The target is a DUF4279 domain-containing protein from an Alphaproteobacteria bacterium.

Target sequence: MATSATKTEAKAGRKAFVTLRFAGDELDPNDISAILPIEPTRAHTKGEEFFPGPNAGKLRGRTGMWFLATDKLVDGDDLADHLHYVQELLYPAPSDKGRIAKLRKLLDRTHAAAHVTCFWRGDPGETAPQIPAQFKSAIKPLTADIETDFVAGS

Starting minibinder sequence: MEFKFSESFKKAFQLLYKLAEKHNFSDDMVSDIKDLEKAILSAENPSEFFEFKFFFKEVYLDVMEEIRKR

In silico complex, binder last:
């Protein structure tokens, strides 16, 4: 009597996450890490070689980059929780705009850009979430570039 | 959707290899393209595909710029 989900099910398991990406040819990702107290999912300078995983070959950074994905940082498939995580990282208290201001200065100085991606997949009967206006307002000093990749359930 | 991303990348890499051959790219550039394909094929979750999607776009722009110089 053996029951176990296949690795395929685990591989497709996370149904919601958010990514935060800063990128630019002049960006040193350590400067982002000095502002945001979290280890990024991936970071490199332009031209830096790195190994993305044990079964992958060597890659070479095409630009400077700091990248964070919430899929292993936030439990569950509620996109709102993933968005809240990112908002709290940027605003450790609602009125504390220190990190955002430092990030804006850094992006301007290095000619770098910020990008947010929201991923969501629905079960049958679920409808796609909406990105809260509160989050859009919070991220607007950095970027209006919020990409969504949503597939509603049947 | 995961299937759709993977099929899209296969076709895109076929194009990159054709361009590399047509324009006689250096071994280093060809190796970079091969390494990226290997990384994408080894991706295990959607967030990795998103990371590599950005990386692929950047490689594509580098390839187009290299062709423009020639």
């Amino acid at each position: 009597m053996a029951t176990s989900a296949t690795k395929t099910e685990a591989k497709a398991g996370r149904k919601a996450f958010v990514t935060l990406r800063f990128a630019g040819d002049e960006l040193d990702p350590n400067d982002i890490s000095a502002i945001l107290p979290i280890e990024p999912t991936r970071a490199h300078t332009k031209g830096e070689e790195f190994f993305p995983g044990p079964n992958a070959g060597k890659l070479r950074g095409r630009t400077g980059m700091w990248f964070l994905a919430t899929d292993k940082l936030v439990d569950g498939d509620d996109l709102a929780d993933h968005l809240h995580y990112v908002q709290e990282l940027l605003y450790p208290a609602p009125s504390d705009k220190g990190r955002i201001a430092k990030l804006r200065k850094l992006l301007d100085r290095t000619h770098a850009a910020a990008h947010v991606t929201c991923f969501w997949r629905g079960d049958p009967g679920e409808t796609a979430p909406q990105i809260p206006a509160q989050f859009k307002s919070a991220i607007k000093p950095l970027t209006a570039d919020i990409e969504t990749d949503f597939v509603a359930g049947s | 959707m995961e299937f759709k991303f993977s099929e899209s990348f296969k076709k895109a890499f076929q194009l990159l290899y054709k361009l590399a051959e047509k324009h006689n790219f250096s071994d280093d550039m060809v190796s970079d393209i091969k390494d990226l394909e290997k990384a994408i094929l080894s991706a295990e979750n959607p967030s990795e595909f998103f990371e590599f999607k950005f990386f692929f776009k950047e490689v594509y722009l580098d390839v187009m710029e290299e062709i423009r110089k020639r």

All structures and outcomes here come from computational prediction, not from an assay.

Swapping in Leu36Phe, Lys38Glu and Phe55Tyr is predicted to leave the binder weaker than the starting design. Binder Tyr55 hydrogen-bonds to target His44 but gives up the phenylalanine's contacts with target Leu59, Arg60 and Arg62. Binder Phe36 still rests on target Leu59, while Glu38 loses target Ala56. Salt bridges from binder Asp32 to target Arg62 and from binder Glu58 to target Arg21 also disappear. No single swap can be blamed, and the starting design is kept.

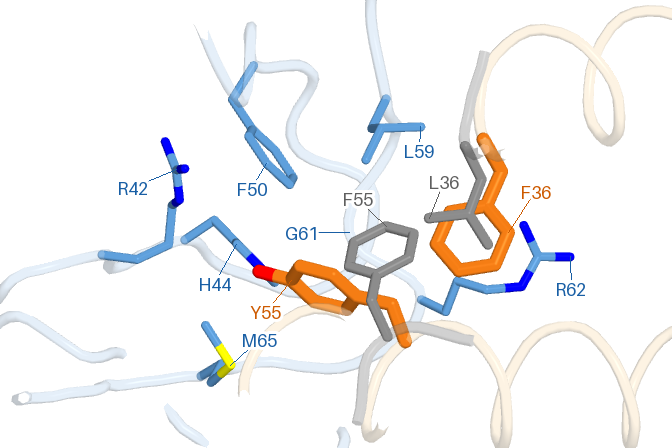
Phe55Tyr and Leu36Phe near target His44, Phe50, Leu59 and Arg62, with old side chains gray, new ones orange and target residues blue. Throughout, dashed lines are the polar contacts of just the one model drawn; only those that persist from model to model count as bonds in the text.

By the model's reckoning, the Glu51Val variant binds more weakly than the starting design. Valine keeps the packing against target Arg42 and Phe67 but cannot form glutamate's salt bridge with Arg42. Leaving that arginine without an acidic partner is a plausible cost, although the salt bridge from binder Glu58 to target Arg21 is lost too. The variant is dropped.

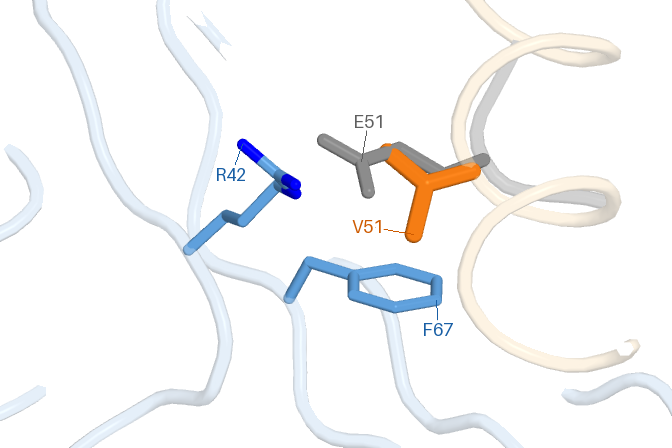
Glu51Val beside target Arg42 and Phe67.

Introduced into the starting design, Val59Leu boosts predicted binding. Binder Val59, in the third helix, lies against target Arg62, whereas the longer leucine only grazes it, so the contacts do not explain the gain. This variant becomes the best design so far.

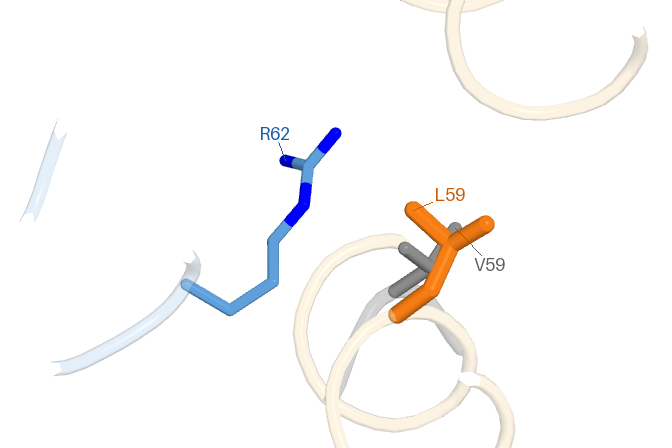
Val59Leu beside target Arg62.

In the computational screen, Ser47Ala, Glu51Ala and Phe52Tyr together weaken predicted binding. The alanines keep nonpolar contacts but remove two polar links, the hydrogen bond from binder Ser47 to target Asp71 and the salt bridge to target Arg42. Binder Tyr52 stays on target Pro52 and trades target Leu59 for Arg42. The swaps are not retained.

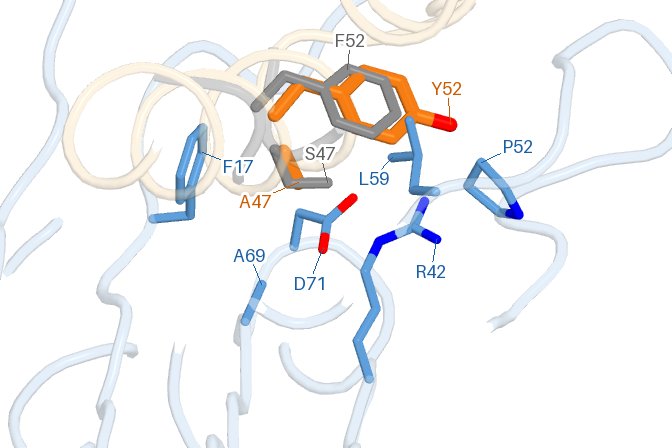
Ser47Ala and Phe52Tyr with target Phe17, Arg42, Pro52, Leu59 and Asp71.

Predicted binding after Met1Ser, Ala39Pro and Leu59Tyr is greatly reduced. Binder position 1 has no lasting target contact, and Tyr59 lies against target Arg62. Binder Pro39 meets target Pro52 and Ala56 in place of Leu59. Proline lacks a backbone amide hydrogen and may distort the second helix, though it is not tested alone. All three are discarded.

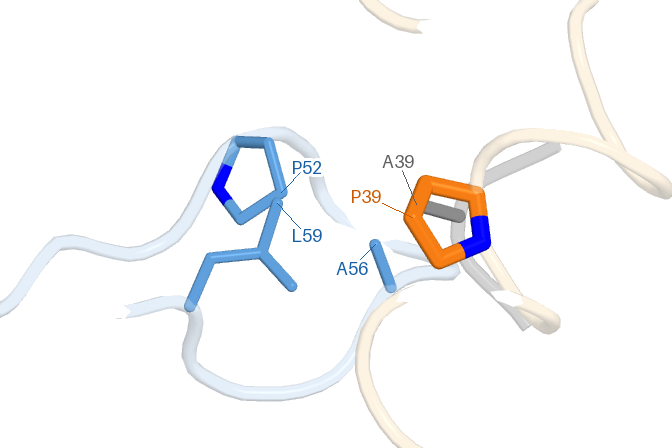
Ala39Pro near target Pro52, Ala56 and Leu59.

Swapping in Phe50Tyr, Phe54Gly and Glu58Asp is expected to leave binding about the same. Binder Tyr50 adds a hydrogen bond to target Asp149 and contact with Phe119, and binder Asp58 preserves the salt bridge to target Arg21. Glycine removes the ring that covered target Arg21, Phe67 and His115. Gains and losses may cancel, and the best design so far stands.

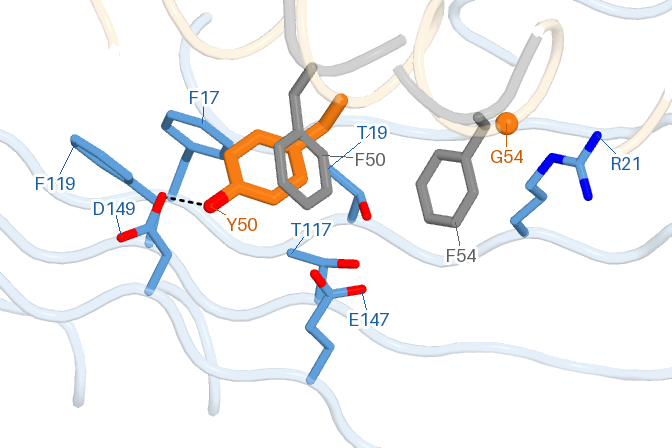
Phe50Tyr and Phe54Gly with target Phe17, Arg21, Phe119 and Asp149.

By the model's reckoning, the Leu36Lys, Ser42His and Asp62Asn variant is a far weaker binder than the best design so far. It cannot be placed reliably on the target, so its contacts are unknown. The swaps put a charge where binder Leu36 met target Leu59, add bulk near target Asn55 and remove the acid paired with target Arg62. Any of these could contribute, and none is kept.

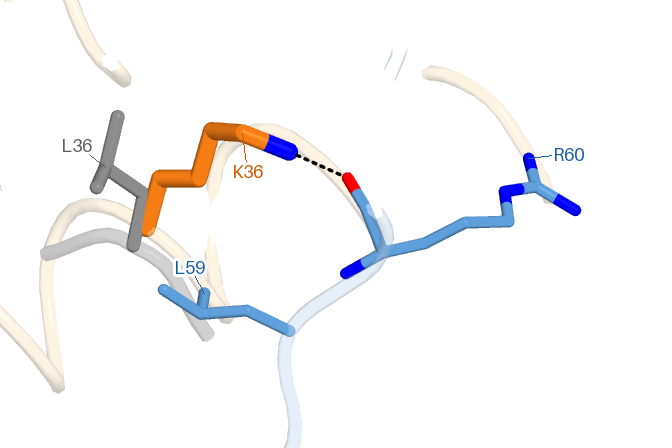
Leu36Lys with target Leu59 and Arg60.

Made together, Pro46Asn, Glu48Ile and Lys57Arg impair predicted binding. Binder Asn46 keeps target Phe17 and Phe119 and adds Lys15, Arg57 preserves a salt bridge to target Glu147, and position 48 makes no steady contact either way. The contacts offer little explanation, though a polar amide may suit the two aromatic rings less well than proline. The variant is set aside.

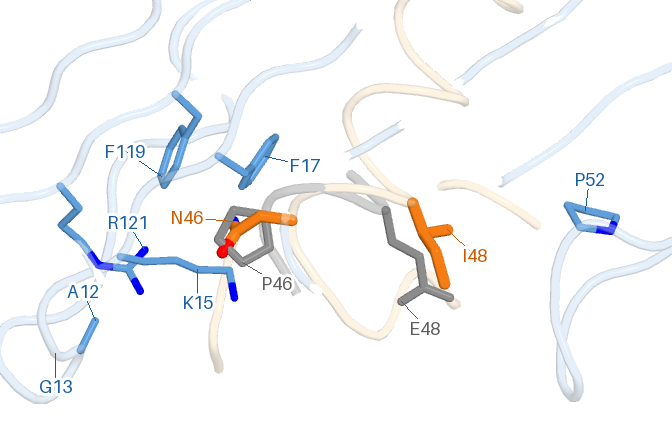
Pro46Asn and Glu48Ile with target Lys15, Phe17 and Phe119.

In the screen, Leu36Phe, Ser47Pro and Asp62Arg sharply weaken predicted binding. No dependable bound arrangement emerges. Proline removes the binder hydroxyl that bonded to target Asp71, and arginine puts a like charge where an acid paired with target Arg62. Repulsion there is a reasonable but unproven cause, and the swaps are rejected.

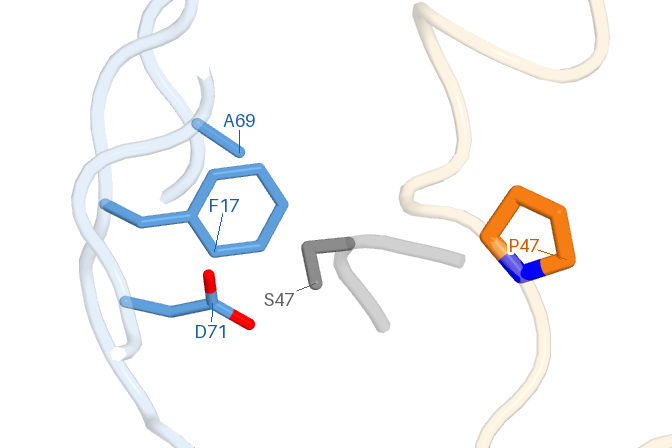
Ser47Pro, with the variant laid onto the earlier design's pose, near target Phe17, Ala69 and Asp71.

After Ser42Thr, Glu51Ala and Phe52Tyr, computed binding is reduced. Binder Tyr52 hydrogen-bonds to the backbone of target Pro52 but leaves target Leu59. Binder Ala51 loses target Arg42 entirely, and Thr42 loses serine's faint contacts with target Asn55 and Ala56. The new hydrogen bond apparently does not offset the losses, so the best design so far is unchanged.

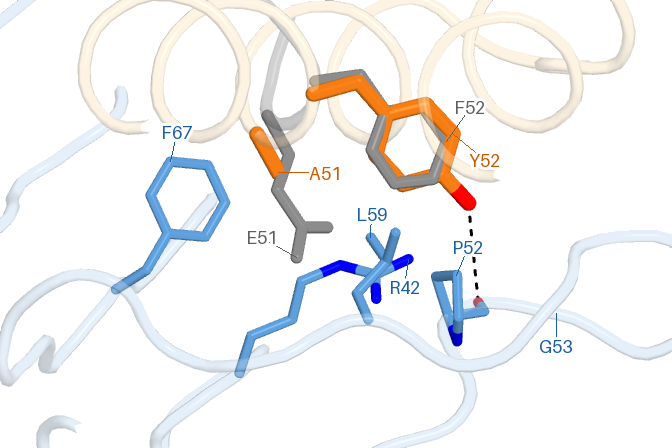
Phe52Tyr and Glu51Ala with target Arg42, Pro52, Leu59 and Phe67.

Swapping in Ser8Glu is predicted to give a roughly equal binder. Neither side chain at this first-helix position makes steady contact with the target, which probably explains the tolerance. Serine stays.

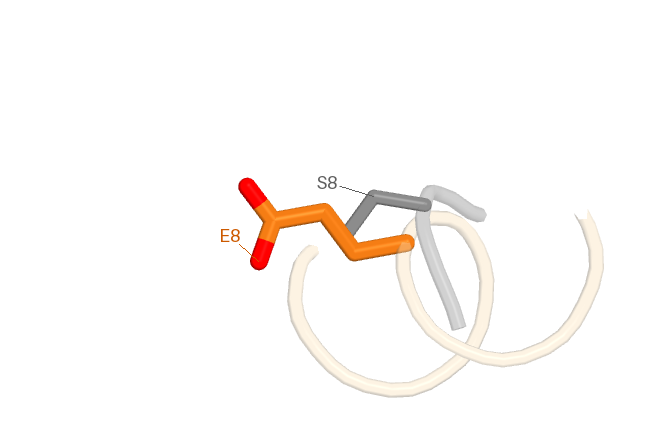
Ser8Glu, with no target residue close enough to be drawn.

By the model's reckoning, the Ala12Ile, Asp35Asn and Glu58Leu variant binds more strongly than the best design so far. Binder Asp35 only brushed the target loop, whereas Asn35 packs against target Gly57 and Leu59 and hydrogen-bonds to the Lys58 backbone. Binder Leu58 gives up the salt bridge to target Arg21 but remains against Arg62 and Thr63, while binder Phe54 gains target Ala23 and Thr63. Binder Ile12 stays off the interface. A closer fit to the loops may explain the gain, but the credit cannot be divided. All three swaps are carried forward.

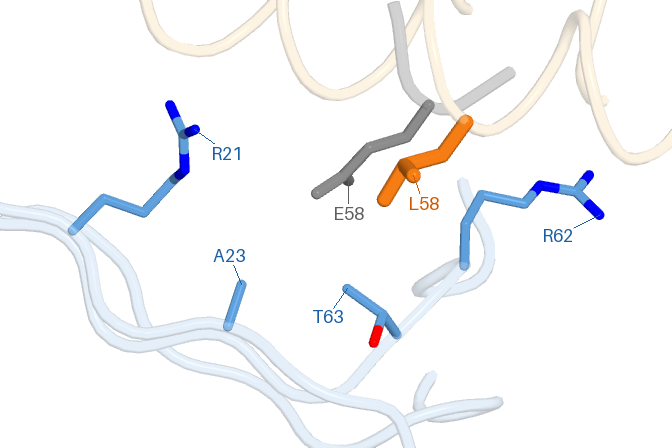
Glu58Leu with target Arg21, Ala23, Arg62 and Thr63.

Added to the best design so far, Ser8Glu, Lys38Gln and Phe52Tyr impair modelled binding. Binder Gln38 makes only glancing contact with target Ala56, where lysine packed. Binder Tyr52 again bonds to the target Pro52 backbone, while binder Phe55 loses target Leu59, Arg60 and Arg62. Ser8Glu was neutral alone, so suspicion falls on the other two. None is retained.

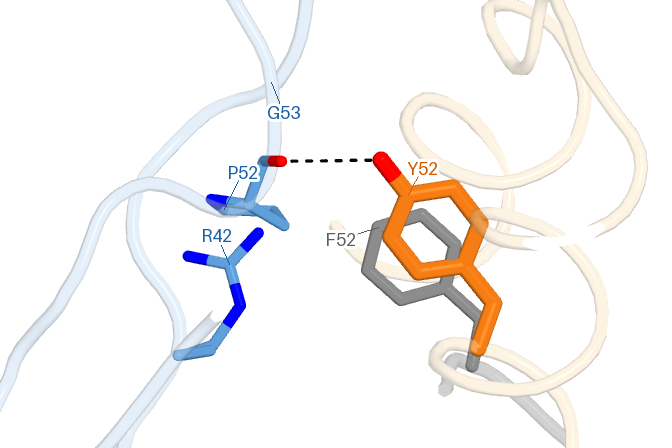
Phe52Tyr near target Arg42, Pro52 and Gly53.

In the screen, Asp28Glu, Phe54Asn and Asp62Tyr weaken predicted binding. The binder shifts on the target, and its Glu28 forms a salt bridge with target Arg60 but approaches the like-charged target Glu49. Binder Asn54 hydrogen-bonds to target Arg21 while losing the ring's packing on Ala23, Thr63 and Met65. Binder Tyr62 touches target Arg62 without the former salt bridge. The new polar links seem insufficient, and the variant is dropped.

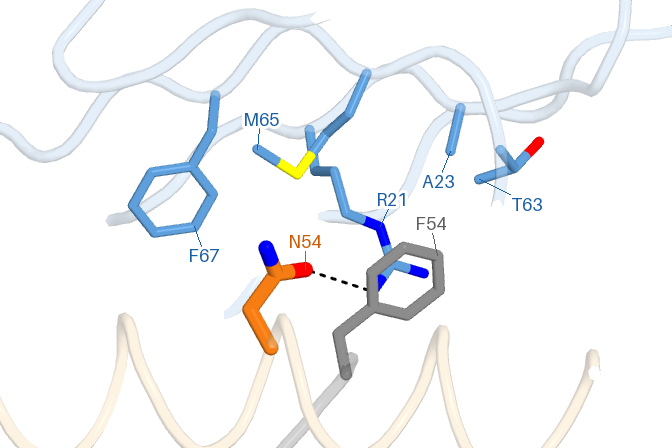
Phe54Asn with target Arg21, Ala23, Thr63, Met65 and Phe67.

Predicted binding after Asn35Val, Lys53Gln and Phe54Tyr is reduced. Binder Val35 touches more of the target loop, but its side chain cannot hydrogen-bond to the Lys58 backbone. Binder Gln53 loses a salt bridge with target Glu147, and Tyr54 loses target Thr63 and Met65. Broader loop contact does not appear to compensate, and the swaps are discarded.

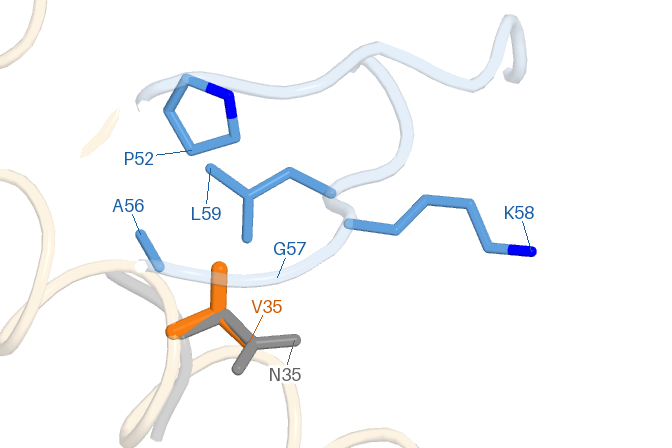
Asn35Val with target Pro52, Ala56, Gly57, Lys58 and Leu59.

Swapping in Ser47Ala, Phe50Ile and Glu51Val is predicted to make a stronger binder. Binder Ala47 stays on target Phe17 without the hydrogen bond to Asp71. Binder Ile50 keeps target Phe17 and Phe119, trading Thr117 and Asp149 for Thr19, and binder Val51 adds target Met65. Binder Glu48 now takes over the salt bridge to target Arg42, which may explain why Glu51Val, unfavorable alone, is accepted here. All three are kept.

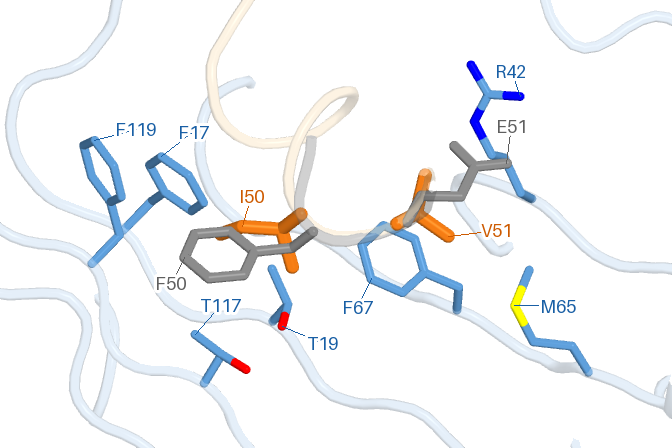
Phe50Ile and Glu51Val with target Phe17, Thr19, Arg42, Met65, Phe67 and Phe119.

This last variant is the best overall, with a confidently modelled interface and far stronger predicted binding than the starting design. It carries Ala12Ile, Asp35Asn, Ser47Ala, Phe50Ile, Glu51Val, Glu58Leu and Val59Leu.

Final sequence: MEFKFSESFKKIFQLLYKLAEKHNFSDDMVSDIKNLEKAILSAENPAEFIVFKFFFKLLYLDVMEEIRKR

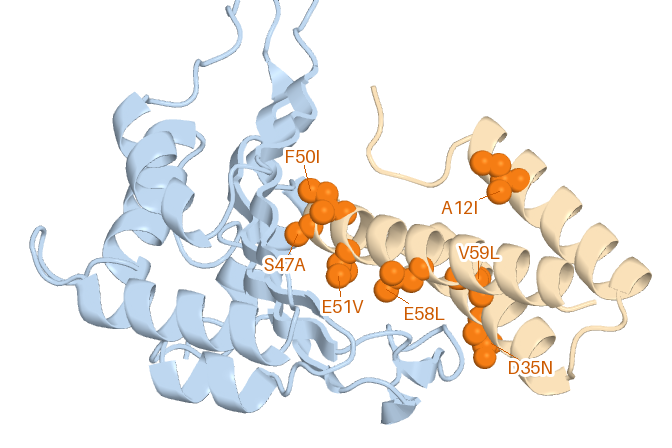
The final complex, with the target pale blue, the binder pale orange and side chains that differ from the start as orange spheres.

The predictions favor a nonpolar third helix laid across the target's strands. Binder Pro46, Ala47 and Ile50 cover the area around target Phe17 and Phe119, Val51 meets Met65 and Phe67, and phenylalanines at 54 and 55 flank Met65. Against the target's loops, the favored binder residues are Leu36 on Leu59, Lys38 on Ala56, Phe52 on Pro52, leucines at 58 and 59 by Arg62, and an amide at 35 that bonds to the Lys58 backbone. The target's arginines appear to want acidic partners, supplied by binder Asp32 for Arg60 and Arg62, Asp62 for Arg62, and position 48 or 51 for Arg42, whereas the salt bridge to Arg21 seems dispensable.

The predictions argue against tyrosine at binder position 52, replacing Asp62 or Leu36, and proline at 39 or 47, although each of these was tested only alongside other swaps. They also suggest that a swap depends on its neighbors, and that an added hydrogen bond is no guarantee of a better design.